A histidine set in a helix stands out at this site on the target, an HPt domain-containing protein from Planctomycetota. The binder was an antibody Fv, with its heavy and light chains each numbered sequentially. All complexes were computer models, and every binding outcome was a prediction drawn from them, not a measurement.

Target sequence: MTGTPTKSEPLCSLLGEDPELRDIVELFVEEMAERISSLLDGLNGSDWEGLRRRAHQLKGAAGSYGFPPITDSASRLEEAIRKSHPEGEIRRLVEELVDLCGRAQAAP

Starting design: VH: EVKLLESGGGLVQPGGSLKLSCAASGFNFSLLWMNWVRQAPGKGLEWIGEINPDSTTINYTPSLKDKFIISRDNAKNTLYLQMIKVRSEDTALYYCVRSIGGFKILLSWGQGTLVTVSA VL: QAVVTQESALTTSPGETVTLTCRSSTGLDPDRPYANWVQEKPDHLFTGLIGGTKIRLPGVPARFSGSLIGDKAALTITGAQTEDEAIYFCALASGNSLVFGGGTKLTVL

Co-folded model of the target and the binder:
Amino acid sequence: MTGTPTKSEPLCSLLGEDPELRDIVELFVEEMAERISSLLDGLNGSDWEGLRRRAHQLKGAAGSYGFPPITDSASRLEEAIRKSHPEGEIRRLVEELVDLCGRAQAAP
Amino acid sequence: EVKLLESGGGLVQPGGSLKLSCAASGFNFSLLWMNWVRQAPGKGLEWIGEINPDSTTINYTPSLKDKFIISRDNAKNTLYLQMIKVRSEDTALYYCVRSIGGFKILLSWGQGTLVTVSA
Amino acid sequence: QAVVTQESALTTSPGETVTLTCRSSTGLDPDRPYANWVQEKPDHLFTGLIGGTKIRLPGVPARFSGSLIGDKAALTITGAQTEDEAIYFCALASGNSLVFGGGTKLTVL
Repeated sequence: MTGTPTKSEPLCSLLGEDPELRDIVELFVEEMAERISSLLDGLNGSDWEGLRRRAHQLKGAAGSYGFPPITDSASRLEEAIRKSHPEGEIRRLVEELVDLCGRAQAAP
Repeated sequence: EVKLLESGGGLVQPGGSLKLSCAASGFNFSLLWMNWVRQAPGKGLEWIGEINPDSTTINYTPSLKDKFIISRDNAKNTLYLQMIKVRSEDTALYYCVRSIGGFKILLSWGQGTLVTVSA
Repeated sequence: QAVVTQESALTTSPGETVTLTCRSSTGLDPDRPYANWVQEKPDHLFTGLIGGTKIRLPGVPARFSGSLIGDKAALTITGAQTEDEAIYFCALASGNSLVFGGGTKLTVL
């Protein structure tokens, strides 16, 4: 498992070196723009249950495609919403998750 | 190159037990879901079950859950299928299959190992 | 308990477009509405083609595509070739398990 990348570095999949999986991981990465938009729409519309569902789905998908930092961030966001944490904390967690998703790529 | 090699098949009497192995190489075995699938002579495919990377989730076709035990040893890059109290309908080629997202995307298949249950 | 149904046999010619279908007796699982397509060639050589309904696996020719058509999963071969003669299995989710169809024997003449 790779450590948390620095802010400026790409976040590479643990599966990116697998000959059968690189292209499949690329397809997941290409979906990130839509996932980012969906998270931001949920936050901006104060749709907390929708945001929790999206975080839950991303937690599972990111784990399957080899992105543990995204899984961890999505899990924290899901939990913060479930426990009714302050909106400021939820916004910060969404922004963290969006940043990680934006830096995702299949291989270096 | 991804390789999946099943072994441990052979002749077994009804009521007996048998443990199949699948040796994996060419990928990081510890990150992927693994599956067992079988094909009886002249028949189609039957999914037996799946196991996630850390063995915390194991799912079976409901009618088969008392007949088989799936396990894995990530240190040995090996998937296992324990067959319990075999019957003649368990005669089949047994395949291991790697996957991503559980059974969402089935990837590489092994060549299969033949189990023959004969009195 | 779902039964997954496929055409038992289809015949096509080189260059033609053919679509194989795959249907669950209980409908697609709304939580897991994805399909796998696998090709069987002699002797019992299985090759994954499509996963997640639409995702073509690496090395699979571009003429193979997966889709949903209504309540069915579909495998389309655009411009069939003689080497595409094979048995094609689909698999659909049923609860926490995967169910294969009976397979479609595709003949290319």

At the start, heavy Leu31 and Leu32 lay against a patch formed by target Leu14, Leu15 and Leu21. Heavy CDR-H3 reached the target's acidic Asp18 and Glu20, along with Leu21, Ile24 and Tyr65. Light CDR-L2 touched target Glu20, Ile24 and Leu27. Each trial was built on the best design so far, called the current lead.

## Trial 1: heavy p.Ile100Val

Heavy Ile100, in CDR-H3, rested on target Leu21 and Tyr65, and was shortened to valine. Predicted binding was essentially unchanged, so the starting design remained the current lead. Valine kept Leu21 and touched Ser64 instead of Tyr65, while heavy Leu32 lost target Leu15. A slightly smaller aliphatic side chain apparently served about as well.

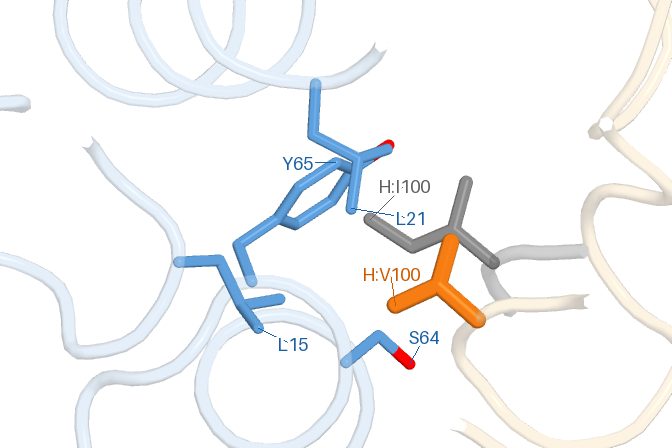
Heavy p.Ile100Val, with the old side chain in gray, the new one in orange, and target Leu15, Leu21, Ser64 and Tyr65 in blue. Dashes in these pictures mark polar contacts in a single prediction; the description keeps to bonds found in a majority of the models.

## Trial 2: heavy p.Phe103Glu

Glutamate replaced heavy Phe103, a CDR-H3 residue with no lasting target contact. This was predicted to improve binding, and the variant became the current lead. Glu103 lay against target Tyr65. Elsewhere, light Ile55 gained target Ile24 and heavy Leu32 lost target Leu15. The flexible, polar side chain may have settled beside the tyrosine more easily than a rigid ring could.

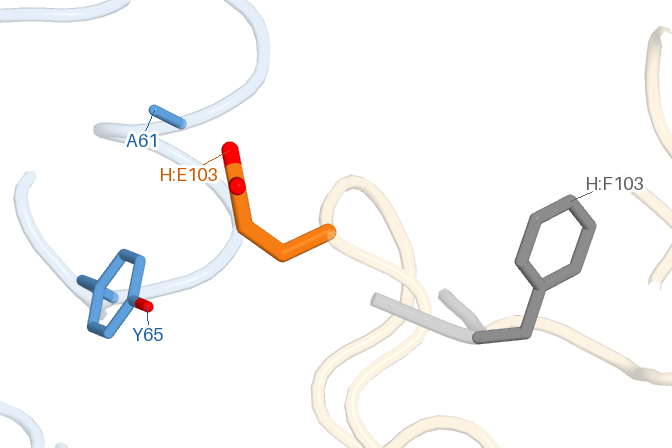
Heavy p.Phe103Glu near target Ala61 and Tyr65, with the old binder laid onto the new pose.

## Trial 3: light p.Arg32Thr

Light Arg32, in CDR-L1, had no stable contact with the target and was changed to threonine. The models showed no real shift in binding, and the replacement was not kept. Threonine also failed to engage the target, suggesting that removing the positive charge was not enough to matter.

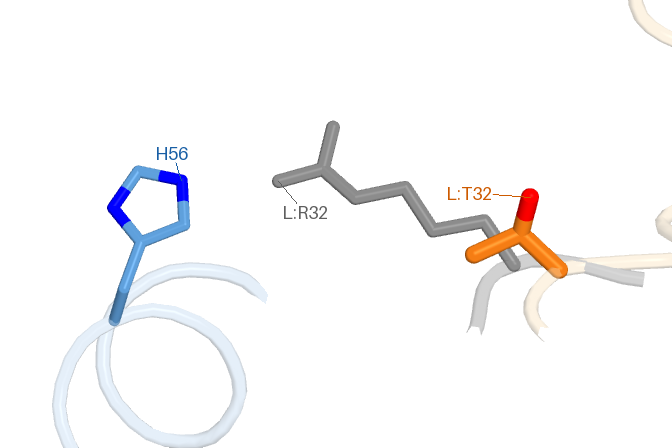
Light p.Arg32Thr, shown with target His56.

## Trial 4: heavy p.Glu103Tyr

Heavy Glu103, which leaned on target Tyr65, was exchanged for tyrosine. The exchange was predicted to impair binding, so glutamate stayed. Like the original phenylalanine, tyrosine found no consistent contact. An aromatic ring seemed poorly suited to this spot, even with a hydroxyl attached.

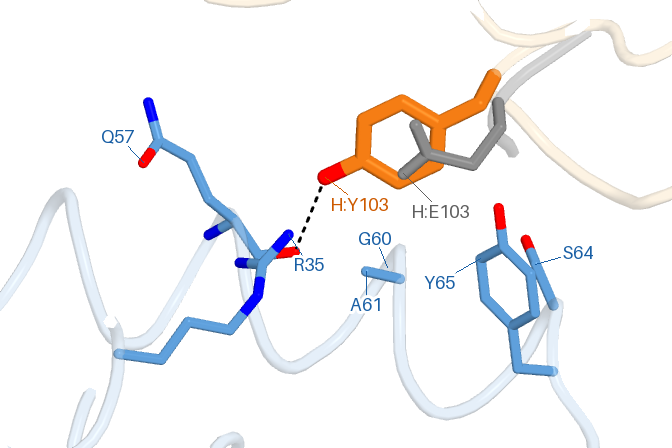
Heavy p.Glu103Tyr with target Arg35, Gln57, Gly60, Ala61, Ser64 and Tyr65.

## Trial 5: heavy p.Ile100Val and light p.Arg32Phe

Valine went in at heavy 100, where isoleucine now touched target Leu21, Ser64 and Tyr65, and phenylalanine replaced the unengaged light Arg32. Together they left predicted binding about level, and neither was carried forward. Phe32 packed against target His56, but Val100 gave up Tyr65 and heavy Leu32 lost target Leu21. Gains and losses may have cancelled, or each may have mattered little.

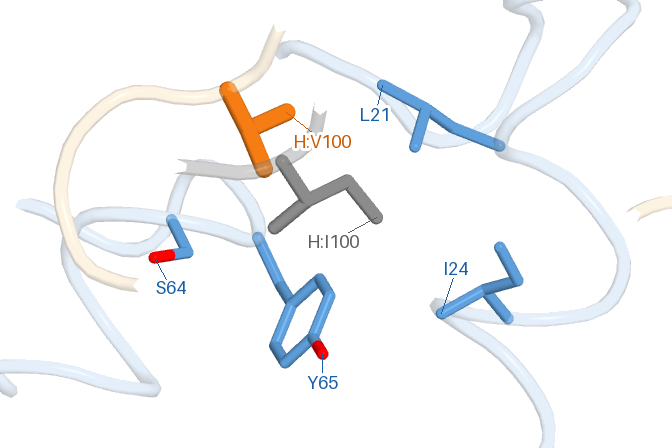
Heavy p.Ile100Val with target Leu21, Ile24, Ser64 and Tyr65.

## Trial 6: heavy p.Ile100Tyr

Tyrosine took the place of heavy Ile100, amid target Leu21, Ser64 and Tyr65. It was predicted to impair binding severely and was dropped. The complex could no longer be modeled with confidence, so no new contacts could be trusted. The ring was plausibly too bulky for the space between these target residues.

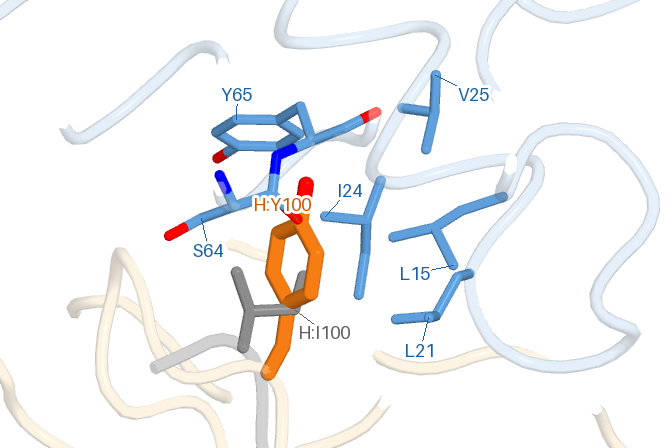
Heavy p.Ile100Tyr with target Leu15, Leu21, Ile24, Val25, Ser64 and Tyr65.

## Trial 7: heavy p.Arg98Glu

Heavy Arg98, in CDR-H3, formed salt bridges with target Asp18 and Glu20, and glutamate reversed its charge. Little difference in binding was predicted, and the current lead kept arginine. Glu98 made no persistent contact. Heavy Ile100 and Leu107 also lost target Leu21, and heavy Ser108 lost its hydrogen bond to target Glu20. The contacts did not explain why these losses cost so little.

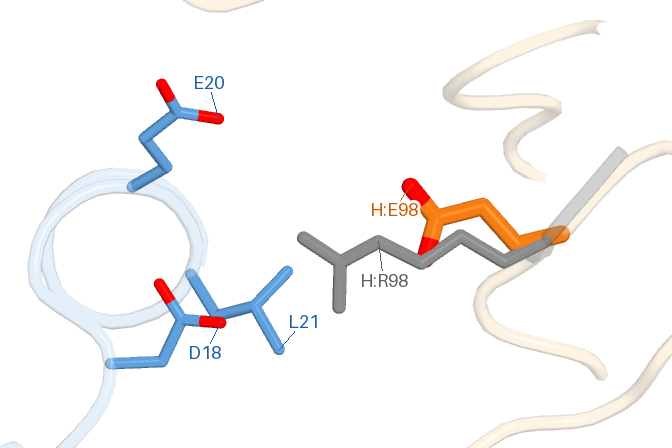
Heavy p.Arg98Glu with target Asp18, Glu20 and Leu21.

## Trial 8: heavy p.Leu31Trp

Heavy Leu31, in CDR-H1, sat against target Leu14 and Leu15, and was enlarged to tryptophan. The prediction was for impaired binding, so leucine was retained. Tryptophan still touched both target leucines. Contacts alone did not account for the decline, though a broad, flat ring may have fitted this aliphatic loop less neatly.

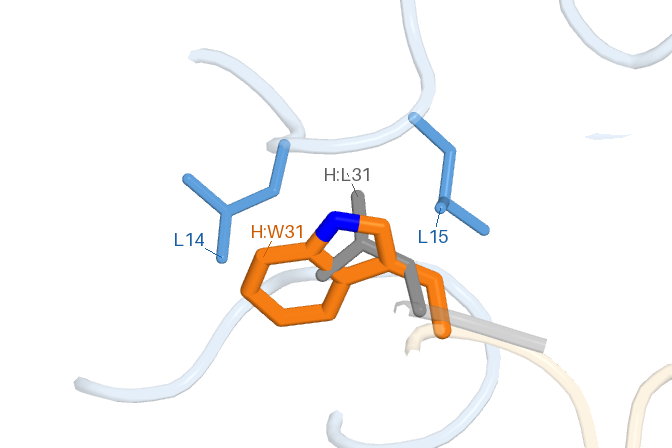
Heavy p.Leu31Trp with target Leu14 and Leu15.

## Trial 9: heavy p.Leu31Ser

The same heavy Leu31, beside target Leu14 and Leu15, next became serine. This replacement was predicted to impair binding and was set aside. Serine lost Leu14 and only grazed Leu15, probably being too short and polar to cover the hydrophobic patch.

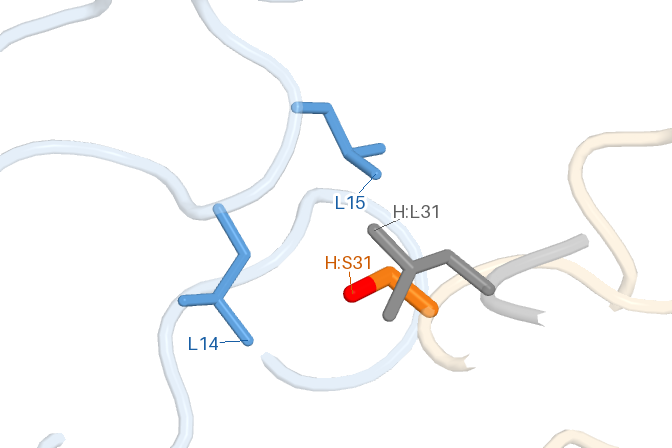
Heavy p.Leu31Ser with target Leu14 and Leu15.

## Trial 10: heavy p.Ile100Leu

Heavy Ile100, in contact with target Leu21, Ser64 and Tyr65, was swapped for its isomer leucine. Binding was predicted to improve, making this the current lead. Leu100 kept Leu21 and Tyr65 but not Ser64, and heavy Leu32 lost target Leu21. No added contact explained the gain. Moving the side-chain branch farther from the backbone may have eased the fit.

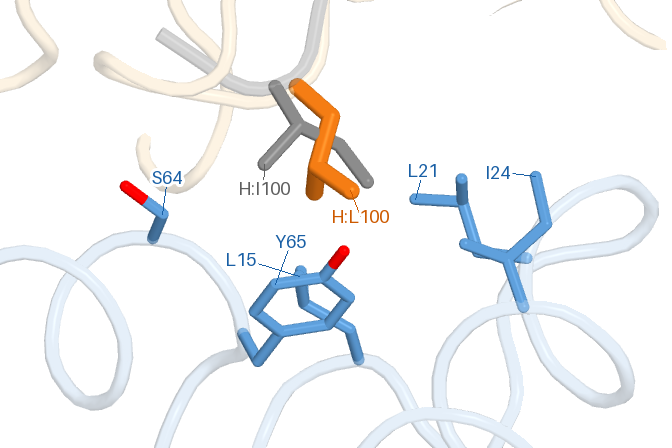
Heavy p.Ile100Leu with target Leu15, Leu21, Ile24, Ser64 and Tyr65.

## Trial 11: heavy p.Leu31Arg

Arginine was placed at heavy 31, where leucine covered target Leu14 and Leu15. Modeling indicated impaired binding, and the current lead stood. Arginine still reached both leucines, but presumably brought a charge to a surface that could not compensate it. Leucine had thus outperformed an aromatic, a small polar and a charged alternative.

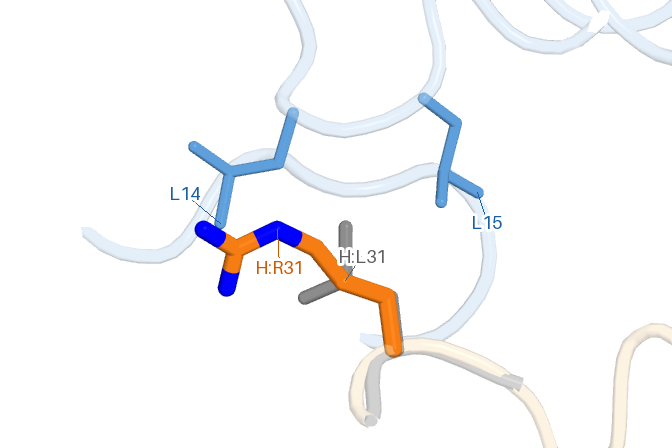
Heavy p.Leu31Arg with target Leu14 and Leu15.

## Trial 12: light p.Arg32Asp

Light Arg32, still without a stable partner, was changed to aspartate. The change was predicted to improve binding and joined the current lead. Asp32 formed a hydrogen bond with target His56. Heavy Glu103 traded its packing on target Tyr65 for a hydrogen bond to it, and gained contact with Ala61 and a backbone hydrogen bond to Ser64. Heavy Arg98 lost its packing on target Glu20, and heavy Ser108 its hydrogen bond there.

A short carboxylate probably suited the histidine, and perhaps the positive charge of nearby target Arg52 and Arg53. Neither threonine nor phenylalanine had made this hydrogen bond.

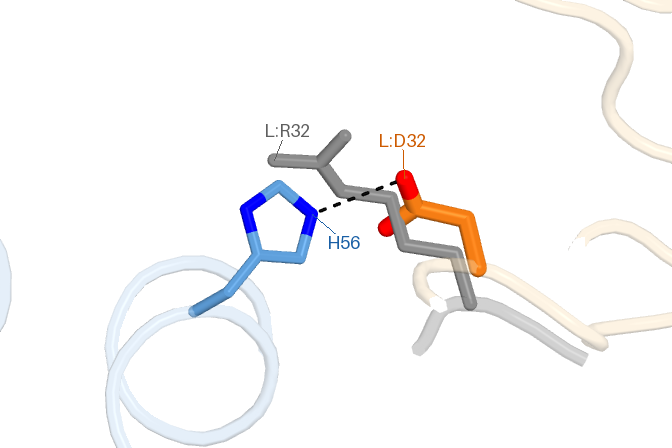
Light p.Arg32Asp with target His56, the old binder laid onto the new pose.

## Trial 13: heavy p.Leu100Phe

Heavy Leu100, by now resting on target Ser64 and Tyr65, became phenylalanine. Predicted binding was sharply impaired, and leucine remained. The ring kept those contacts and added target Leu15, Leu21 and Ile24. However, backbone hydrogen bonds from heavy Glu103 to target Ser64 and from light Pro30 to target Gln57 disappeared. As suspected for tyrosine, the ring may have crowded the site, gaining local packing while disturbing the wider fit.

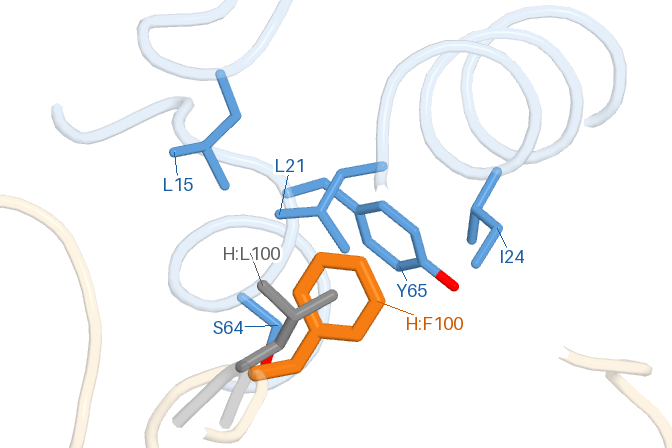
Heavy p.Leu100Phe with target Leu15, Leu21, Ile24, Ser64 and Tyr65.

## Trial 14: heavy p.Leu100Ala and light p.Ala93Val

Alanine replaced heavy Leu100, next to target Ser64 and Tyr65, while valine replaced light Ala93, a CDR-L3 residue with no regular target contact. The pair was predicted to improve binding, and both entered the current lead. Ala100 touched target Leu21 and Ser64, whereas Val93 stayed out of contact. Heavy Val2, Arg98 and Glu103 gained packing on target Pro19, Glu20 and Tyr65, respectively.

Alanine might have let the loop settle closer, or valine might have supported the binder from within. Neither was tested alone, so the credit could not be assigned.

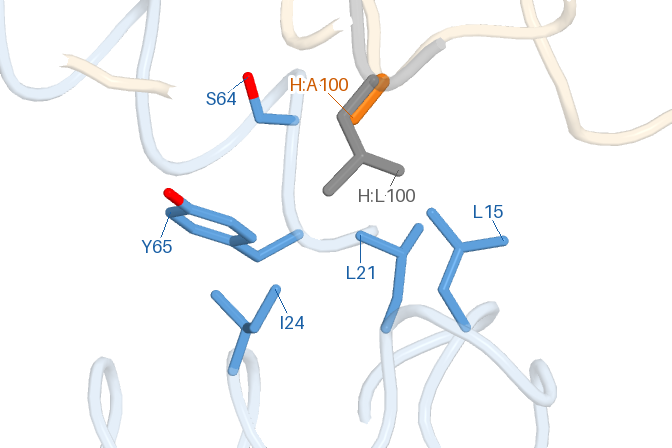
Heavy p.Leu100Ala with target Leu15, Leu21, Ile24, Ser64 and Tyr65.

## Trial 15: heavy p.Gly101Ile

Heavy Gly101, in CDR-H3, just brushed target Ser64 and was replaced with isoleucine. A large impairment of binding was predicted, and glycine was kept. No reliable binding pose emerged. The branched side chain may have lacked room, or the loop may have needed a backbone shape that glycine adopts more readily.

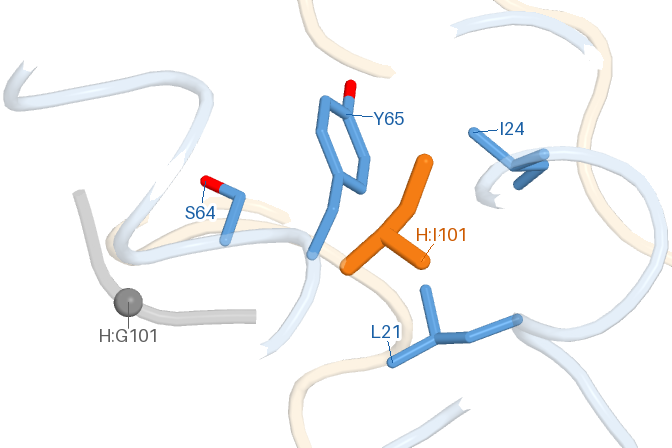
Heavy p.Gly101Ile laid onto the earlier design's pose, with target Leu21, Ile24, Ser64 and Tyr65.

## The resulting design

The best design came from trial 14. Relative to the start, it carried heavy p.Ile100Ala and p.Phe103Glu, and light p.Arg32Asp and p.Ala93Val. It was predicted to bind far better than the starting design, with a confidently modeled interface.

Final design: VH: EVKLLESGGGLVQPGGSLKLSCAASGFNFSLLWMNWVRQAPGKGLEWIGEINPDSTTINYTPSLKDKFIISRDNAKNTLYLQMIKVRSEDTALYYCVRSAGGEKILLSWGQGTLVTVSA VL: QAVVTQESALTTSPGETVTLTCRSSTGLDPDDPYANWVQEKPDHLFTGLIGGTKIRLPGVPARFSGSLIGDKAALTITGAQTEDEAIYFCALVSGNSLVFGGGTKLTVL

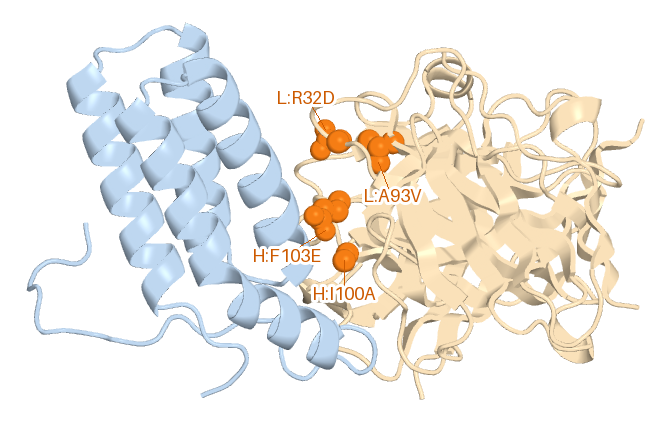
The whole final complex, with the target in pale blue, the binder in pale orange and side chains that differ from the start as orange spheres.

## What the predictions favored

Against target Leu14 and Leu15, the predictions favored leucine at heavy 31 over tryptophan, serine or arginine. Near target Leu21, Ser64 and Tyr65, they favored a small or medium aliphatic residue at heavy 100 and glycine at heavy 101. Heavy 103 did best as glutamate, which hydrogen-bonded to target Tyr65, while its backbone and that of heavy Gly102 bonded to target Ser64.

At target His56, aspartate was preferred at light 32. Its neighbor, light Asp31, formed salt bridges with target Arg52 and Arg53 despite lying close to target Glu49, though it was never varied. Heavy Arg98 paired with target Asp18 and Glu20, but reversing its charge made little predicted difference.

The main things to avoid were aromatic rings at heavy 100 or 103 and a bulky side chain at heavy 101. Overall, the models favored a compact CDR-H3, leucine on the hydrophobic loop and an acidic side chain facing the histidine.